Mutating an antibody against a response regulator receiver

The target is a response regulator receiver from Bacteroidota: MRNLKNLLVDDDEISLMLSEMMFEKDSFFEEPKKFLDGTYALEYLKQDYSDDKTYAIILDINMPLMNGWEFLESIEPFVSAQNTYVFMLSSSSDQSDIEKSNTIDLVKGYFTKPLQTEHLNKIQELINK

The starting antibody Fv, numbered sequentially along its heavy (H:) and light (L:) chains, is: VH: EVQLQQSGAELVRPGSSVKISCKGSGYSFSLAYINWVKQRPGQGLEWIGQIYPSVDLTNYNGKFKGKATLTADKSSSTAYMQLSSLTSEDSAVYFCASFMYIRSERKDFWGQGTSVTVSS VL: DIVLTQSPASLTVSLGQRATISCRASESLRLHRTKVLHWYQQKPGQPPKLLIYRASYLASGIPARFSGSGSRTDFTLTINPVEADDVATYYCQQNYQYPFTFGGGTKLEIK

Here is the predicted structure of the unmutated complex.
Amino acid sequence: MRNLKNLLVDDDEISLMLSEMMFEKDSFFEEPKKFLDGTYALEYLKQDYSDDKTYAIILDINMPLMNGWEFLESIEPFVSAQNTYVFMLSSSSDQSDIEKSNTIDLVKGYFTKPLQTEHLNKIQELINK
Amino acid sequence: EVQLQQSGAELVRPGSSVKISCKGSGYSFSLAYINWVKQRPGQGLEWIGQIYPSVDLTNYNGKFKGKATLTADKSSSTAYMQLSSLTSEDSAVYFCASFMYIRSERKDFWGQGTSVTVSS
Amino acid sequence: DIVLTQSPASLTVSLGQRATISCRASESLRLHRTKVLHWYQQKPGQPPKLLIYRASYLASGIPARFSGSGSRTDFTLTINPVEADDVATYYCQQNYQYPFTFGGGTKLEIK
Repeated sequence: MRNLKNLLVDDDEISLMLSEMMFEKDSFFEEPKKFLDGTYALEYLKQDYSDDKTYAIILDINMPLMNGWEFLESIEPFVSAQNTYVFMLSSSSDQSDIEKSNTIDLVKGYFTKPLQTEHLNKIQELINK
Repeated sequence: EVQLQQSGAELVRPGSSVKISCKGSGYSFSLAYINWVKQRPGQGLEWIGQIYPSVDLTNYNGKFKGKATLTADKSSSTAYMQLSSLTSEDSAVYFCASFMYIRSERKDFWGQGTSVTVSS
Repeated sequence: DIVLTQSPASLTVSLGQRATISCRASESLRLHRTKVLHWYQQKPGQPPKLLIYRASYLASGIPARFSGSGSRTDFTLTINPVEADDVATYYCQQNYQYPFTFGGGTKLEIK
């Protein structure tokens, strides 16, 4: 999609590499931007964010400096749920995390690691309506 | 093993420019910030700025805007700092450093320092 | 800019005694639940060495006689007992807010 920015945010380099490989196999998505820390992705968005772009953010929950929930709190004041699609990516199906994600307008899905083709198809469906 | 190897000492004239390098190895170079720190002889430490090579995201200390320019070359795993319009105030040791979290533990990796001497 | 004020500027202690170095920030240093104040040791001709991160966590390879405490604006580095190898300059550093800043340093000497 035009002006689609794919961000991968995860403190595990192996997880980032595996997710990147899934995006590279798919002709719809451009090469993702990788961030090993929520604070790095936050600084990128502060500089890059624009209403005429679409953002798909694959967001890990457990990160050492800024966890996924804290990242969401930090971006909420300046991003719009109309052009920003966050997908939580977690190693577990913790019901309390799933329920928490459902209360956040920016969060459009909750995926269990590893990132798979069906997850990318869901992302594409949501972005294209 | 993570290492940051800096270029060698520089003796330069006032008004000129110098470009010093910091080569990273043993980690994914583009996925960690490279920070630059100045230390004048007998003085404390000053943070100059940082670069995140994956997207060339820079943040500068306002004191060094216009003085320092940070770049990175991902293909050679090397970060650069250019200092322009040199004066005697720029004579210092310059460090590059990466502040990483590896398995939730913070680990610092510092270059050995590059001495810049501005002399007529 | 966040100013970090270290005290004392220099400190002379006897071997085996306790050394206490304080760092006061001009603003609270907390990113959500994370304290973003760190302590470094520097010996002449060497780069800084991380001792304590996030106010109280001991960095890998650092002896347990180093410890850190504090929160918000007031932070303390403690060396107990002080050994001859501890002769150095000590800096606090924050990476909560740009620009990142260092304290002015505390020079530790042995009597």

All structures and outcomes here are computed, not measured, so real binding may differ.

Round 1. H:Val55 rests against the target's Lys33, Phe35 and Tyr44, and L:Leu31 against Met66 (target residues carry no prefix). What follows from mutating both to Ile?

Prediction: Predicted binding is greatly reduced, and the starting design remains the baseline. No reliable complex emerges, so neither mutation can be singled out.

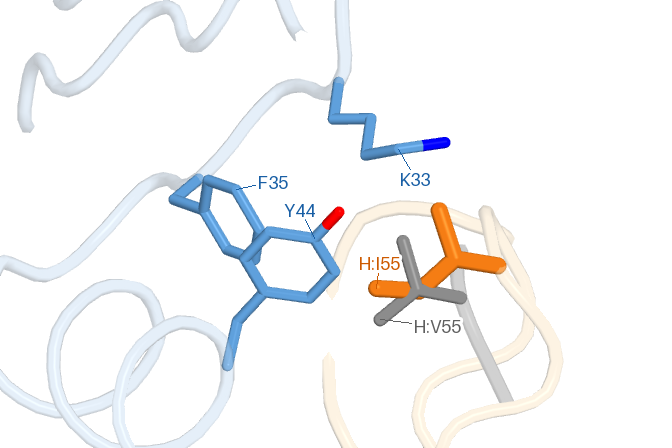
H:Val55 to Ile beside Lys33, Phe35 and Tyr44, with the old side chain gray, the new one orange and target residues blue. In every panel, a dashed line is a polar contact in that particular model; the discussion ignores those that don't recur across predictions.

Round 2. H:Leu57 lies against Glu43, Tyr44 and Gln47 on a target helix. What does H:Leu57 to Lys do?

Prediction: Predicted affinity is much lower, with no dependable binding orientation. Despite the nearby glutamate, this spot probably needs leucine's nonpolar packing more than a positive charge.

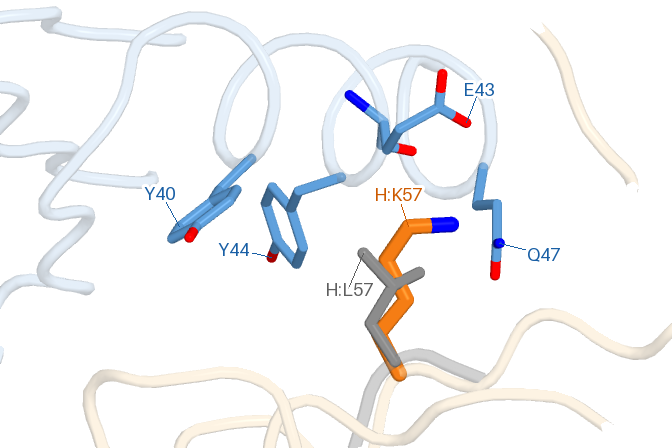
H:Leu57 to Lys, overlaid on the baseline complex, with Tyr40, Glu43, Tyr44 and Gln47.

Round 3. What if H:Val55 to Ile, beside Lys33, Phe35 and Tyr44, is paired with L:Val36 to Pro, where the valine grazes Leu65?

Prediction: Again predicted binding is sharply reduced, and the antibody cannot be placed reliably. Isoleucine, shared with round 1, may crowd the aromatic rings, though proline could also distort its loop.

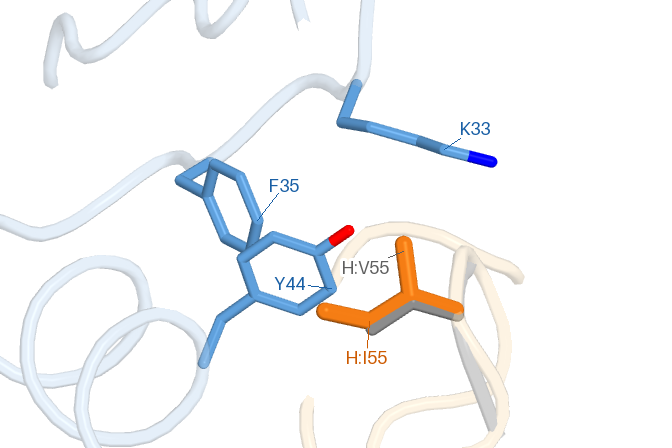
H:Val55 to Ile, overlaid on the baseline complex, with Lys33, Phe35 and Tyr44.

Round 4. H:Ser54 only brushes Lys34, and H:Ile102 has no lasting target contact. How does the design fare with H:Ser54 to Asp and H:Ile102 to Asn?

Prediction: Predicted binding is improved, and both mutations enter the baseline. H:Asp54 forms a salt bridge with Lys34 and a hydrogen bond to its backbone, while H:Asn102 stays unengaged. The charge pair is the likelier cause, although it is not tested alone.

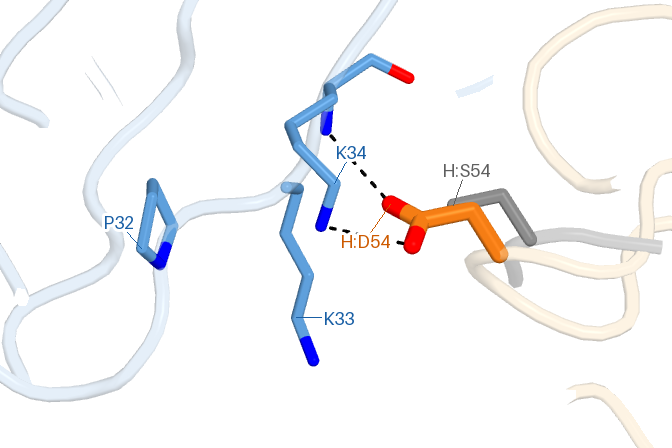
H:Ser54 to Asp, with Pro32, Lys33 and Lys34.

Round 5. H:Val55 sits by Lys33, Phe35 and Tyr44, whereas L:Asn95 makes no stable contact. What comes of H:Val55 to Ala with L:Asn95 to Glu?

Prediction: The pair gives higher predicted affinity and is kept. H:Ala55 still meets both rings, and L:Glu95 remains off the target. The H:Asp54 backbone now bonds to Lys33, H:Asn102 bonds to the Glu13 backbone and H:Arg103 reaches Asp12, while L:His32 leaves Glu70. A smaller side chain may let the heavy chain settle better.

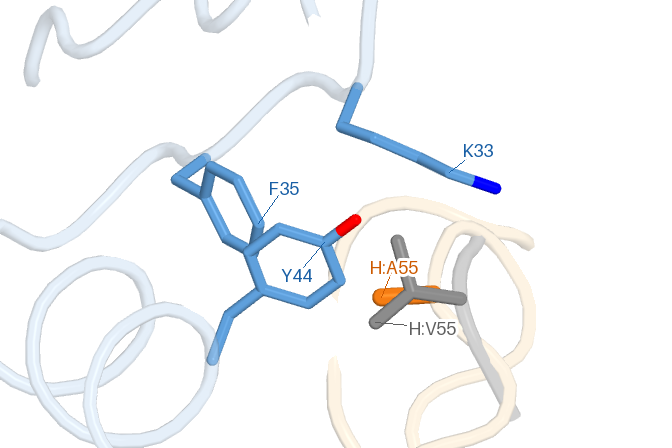
H:Val55 to Ala, with Lys33, Phe35 and Tyr44.

Round 6. H:Asp54 pairs with Lys34 but lies near the like-charged Glu31, and H:Ser104 touches Pro64. What about H:Asp54 to Asn with H:Ser104 to Arg?

Prediction: Predicted binding is reduced. H:Asn54 keeps the bond to the Lys34 backbone but loses the salt bridge, and H:Arg104 still touches Pro64. Either the missing charge or arginine's bulk could be responsible.

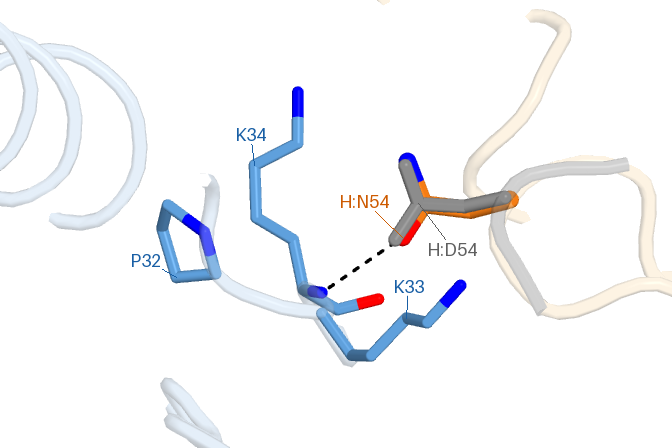
H:Asp54 to Asn, with Pro32, Lys33 and Lys34.

Round 7. L:Tyr98 leans on Glu43 and hydrogen-bonds to it. What is the effect of L:Tyr98 to Phe?

Prediction: Without the hydroxyl, predicted affinity is lower. Phenylalanine hardly reaches Glu43, suggesting that the hydrogen bond to this carboxylate matters.

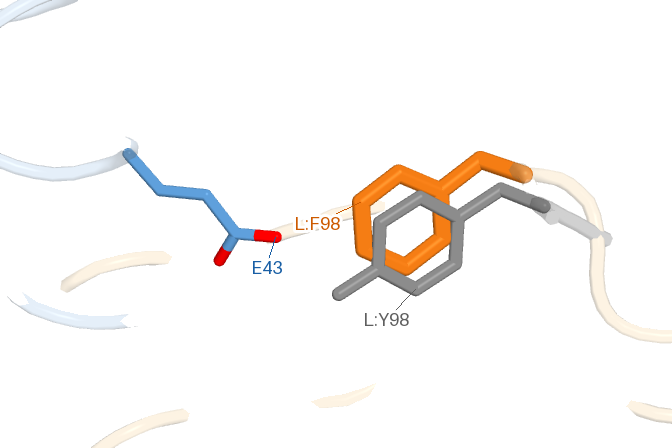
L:Tyr98 to Phe, with Glu43.

Round 8. H:Met100 has only glancing contact with Glu13 and Leu36. How does H:Met100 to Ile compare?

Prediction: Predicted binding is essentially unchanged, and methionine stays. Isoleucine makes no persistent contact, and gains and losses elsewhere appear to balance.

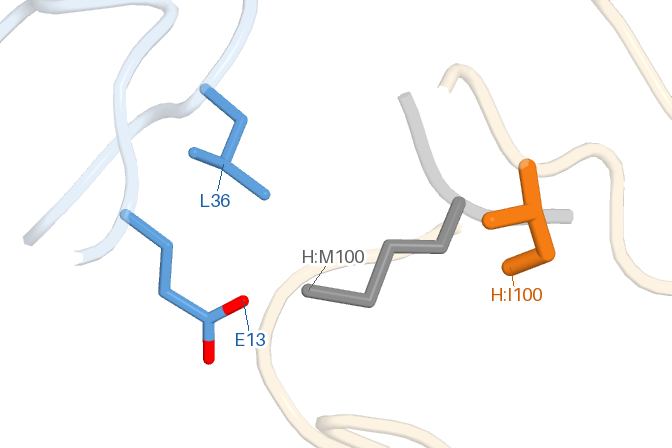
H:Met100 to Ile, with Glu13 and Leu36.

Round 9. H:Phe99 grazes Tyr40, while L:Arg33 lies against Glu70 and forms a salt bridge with Glu73. What happens with H:Phe99 to Tyr and L:Arg33 to Asp?

Prediction: Predicted affinity is far lower. H:Tyr99 still only grazes Tyr40, but L:Asp33 loses the bridge and puts negative charge near Glu70. L:Lys35 also loses its bridge to Asp37. Repulsion from the acidic patch is a plausible cause, though not an isolated one.

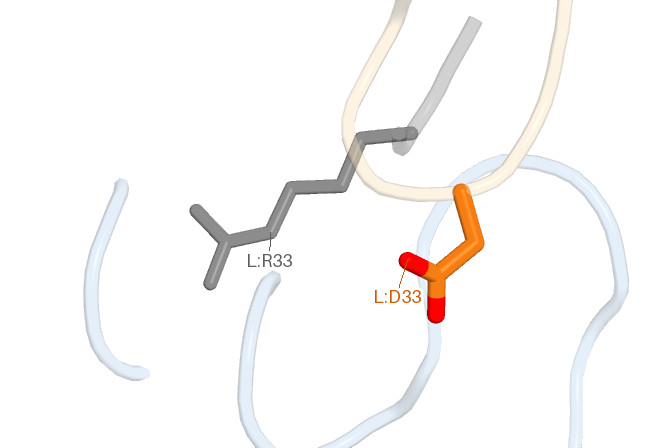
L:Arg33 to Asp, with the baseline antibody overlaid on the new pose.

Round 10. H:Tyr101 presses against Leu65. What does H:Tyr101 to Met bring?

Prediction: The mutation reduces predicted binding. Methionine leaves Leu65 and merely brushes Leu36, and H:Asn102 loses its bond to Glu13. The rigid ring probably fills this space and supports the loop better.

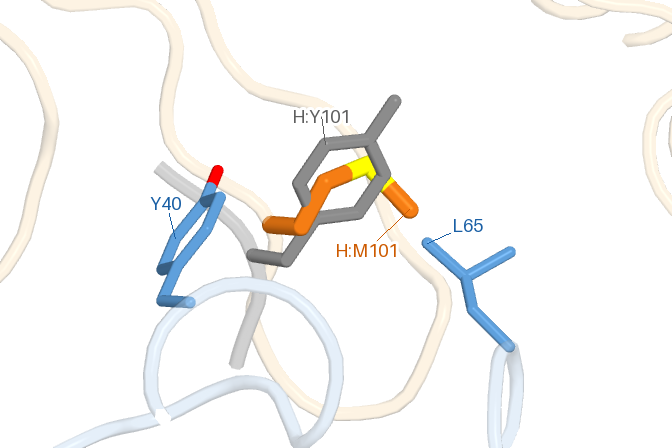
H:Tyr101 to Met, with Tyr40 and Leu65.

Round 11. H:Ser28 hydrogen-bonds to Glu13. What results from H:Ser28 to Tyr?

Prediction: Predicted affinity is about the same, so serine remains. Tyrosine keeps the bond and adds packing against Glu13, which apparently contributes little.

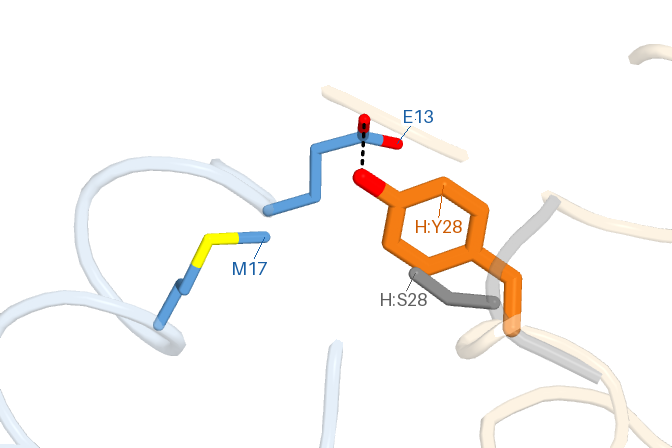
H:Ser28 to Tyr, with Glu13 and Met17.

Round 12. H:Ala55 contacts Phe35 and Tyr44. How does H:Ala55 to Lys fare?

Prediction: Predicted binding is severely reduced, and no trustworthy complex forms. A long, charged side chain probably cannot fit against these rings, consistent with the isoleucine and alanine rounds.

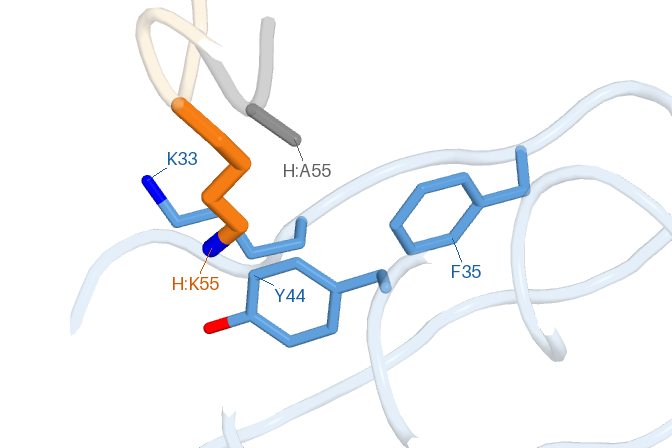
H:Ala55 to Lys, overlaid on the baseline complex, with Lys33, Phe35 and Tyr44.

Round 13. L:Lys35 forms a salt bridge with Asp37 and touches Leu65. What follows from L:Lys35 to His?

Prediction: There is little change in predicted binding, and lysine is retained. Histidine loses both contacts, but H:Tyr101 gains Asp37 and Tyr40, and the H:Phe99 backbone bonds to Tyr40, which may compensate.

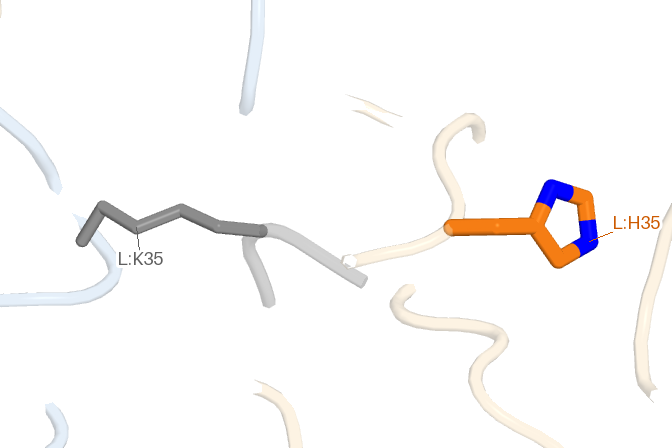
L:Lys35 to His, with the baseline antibody overlaid on the new pose.

Round 14. L:Thr34 skims Leu65, and L:Lys35 contacts Asp37 and Leu65. What do L:Thr34 to Tyr and L:Lys35 to Leu do together?

Prediction: They lower predicted affinity. L:Tyr34 lies against Pro64 and Leu65 and bonds to the Pro64 backbone, but L:Leu35 disengages. Losing the salt bridge, along with heavy-chain hydrogen bonds to Glu13, Lys33 and Glu43, seems to outweigh the gain.

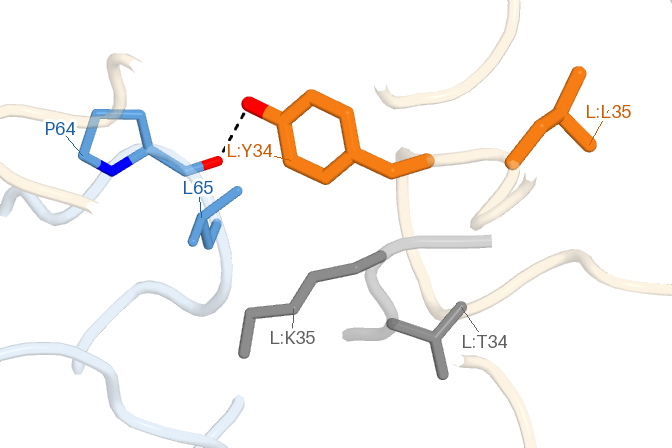
L:Thr34 to Tyr and L:Lys35 to Leu near Pro64 and Leu65, with the baseline antibody overlaid on the new pose.

Round 15. H:Ser104 sits against Pro64. What is the effect of H:Ser104 to Gly?

Prediction: Predicted binding is improved, and glycine joins the baseline. It only skims Asp11, Pro64 and Leu65, so its contacts do not explain the gain. Its backbone freedom may help the loop fit.

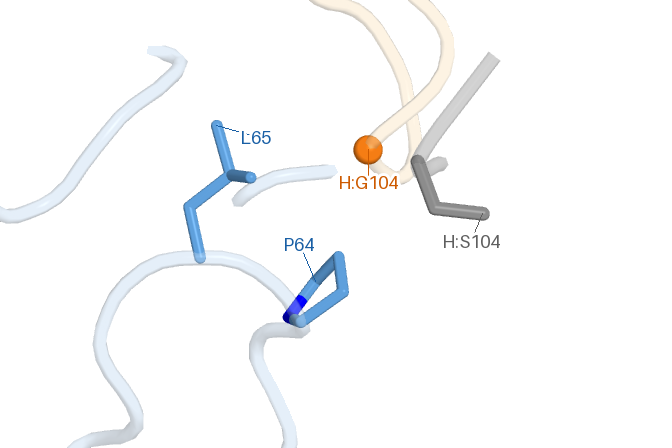
H:Ser104 to Gly, with Pro64 and Leu65.

Round 16. H:Met100 brushes Glu13 and Leu36, and L:His32 now has no lasting contact. What comes of H:Met100 to Ile with L:His32 to Tyr?

Prediction: Predicted affinity is much lower. H:Ile100 grazes Leu36, while L:Tyr32 meets Met66 and Glu70 and bonds to Ser74. However, L:Lys35 loses Asp37 and Thr39, and H:Tyr33 its bond to Glu43. Since isoleucine alone is neutral on an earlier baseline, the tyrosine or the combination may pull the antibody out of position.

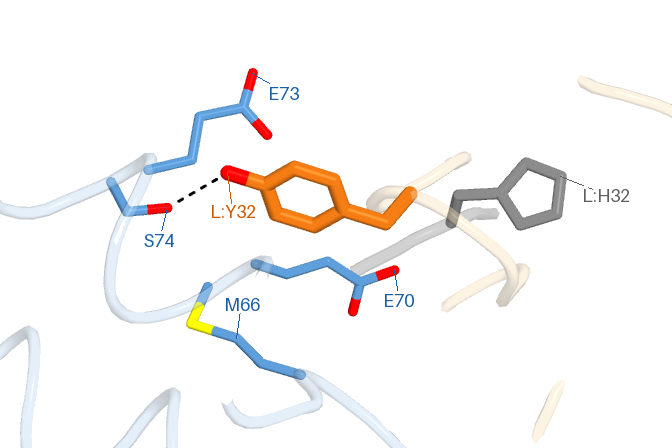
L:His32 to Tyr, with Met66, Glu70, Glu73 and Ser74.

Round 17. L:Lys35 now pairs with Asp37, hydrogen-bonds to Thr39 and Tyr40, and rests against Tyr40. What does L:Lys35 to Val do?

Prediction: Valine reduces predicted binding and is not kept. It makes no stable contact, probably being too short and nonpolar for these partners. Lysine has more polar contacts here than in round 13, which may explain why replacing it costs more.

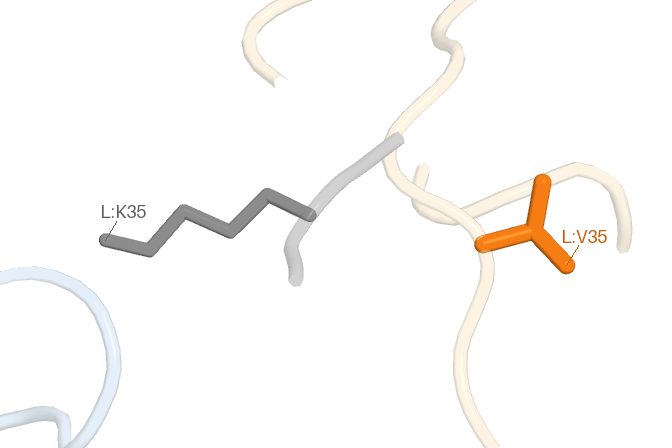
L:Lys35 to Val, with the baseline antibody overlaid on the new pose.

The best design comes from round 15, with predicted binding greatly improved over the start. It carries H:Ser54 to Asp, H:Val55 to Ala, H:Ile102 to Asn, H:Ser104 to Gly and L:Asn95 to Glu.

Its sequence is: VH: EVQLQQSGAELVRPGSSVKISCKGSGYSFSLAYINWVKQRPGQGLEWIGQIYPDADLTNYNGKFKGKATLTADKSSSTAYMQLSSLTSEDSAVYFCASFMYNRGERKDFWGQGTSVTVSS VL: DIVLTQSPASLTVSLGQRATISCRASESLRLHRTKVLHWYQQKPGQPPKLLIYRASYLASGIPARFSGSGSRTDFTLTINPVEADDVATYYCQQEYQYPFTFGGGTKLEIK

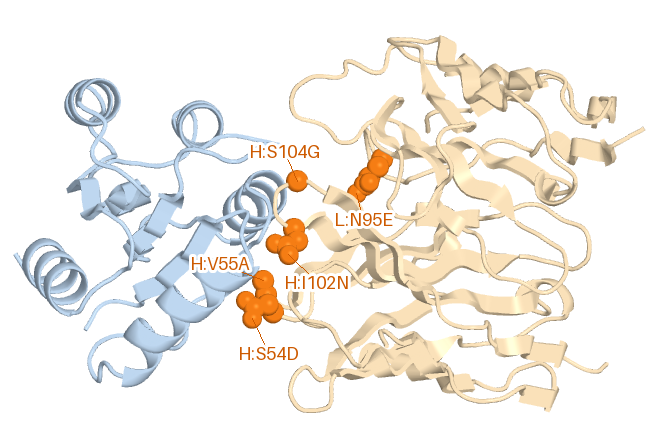
The final complex, with the target pale blue, the antibody pale orange and mutated side chains as orange spheres.

The predictions favor a close fit around the target's Phe35, Tyr40 and Tyr44: a small side chain at H:55 and nonpolar leucine at H:57, alongside the unmutated H:Tyr33 and H:Tyr52. Around this patch they favor complementary polar groups, with an acid at H:54 for Lys34, a hydroxyl-bearing ring at L:98 for Glu43, and lysine at L:35 for Asp37, though histidine is tolerated on an earlier baseline. Near Pro64 and Leu65 they prefer an aromatic ring at H:101 and glycine at H:104, while H:Asn102 and H:Arg103 engage the acidic stretch from Asp11 to Glu13.

They disfavor lysine at H:55 or H:57 and, less certainly, extra bulk at H:55 or an acid at L:33. New light-chain aromatic contacts do not raise predicted affinity when established salt bridges and hydrogen bonds are lost along the way.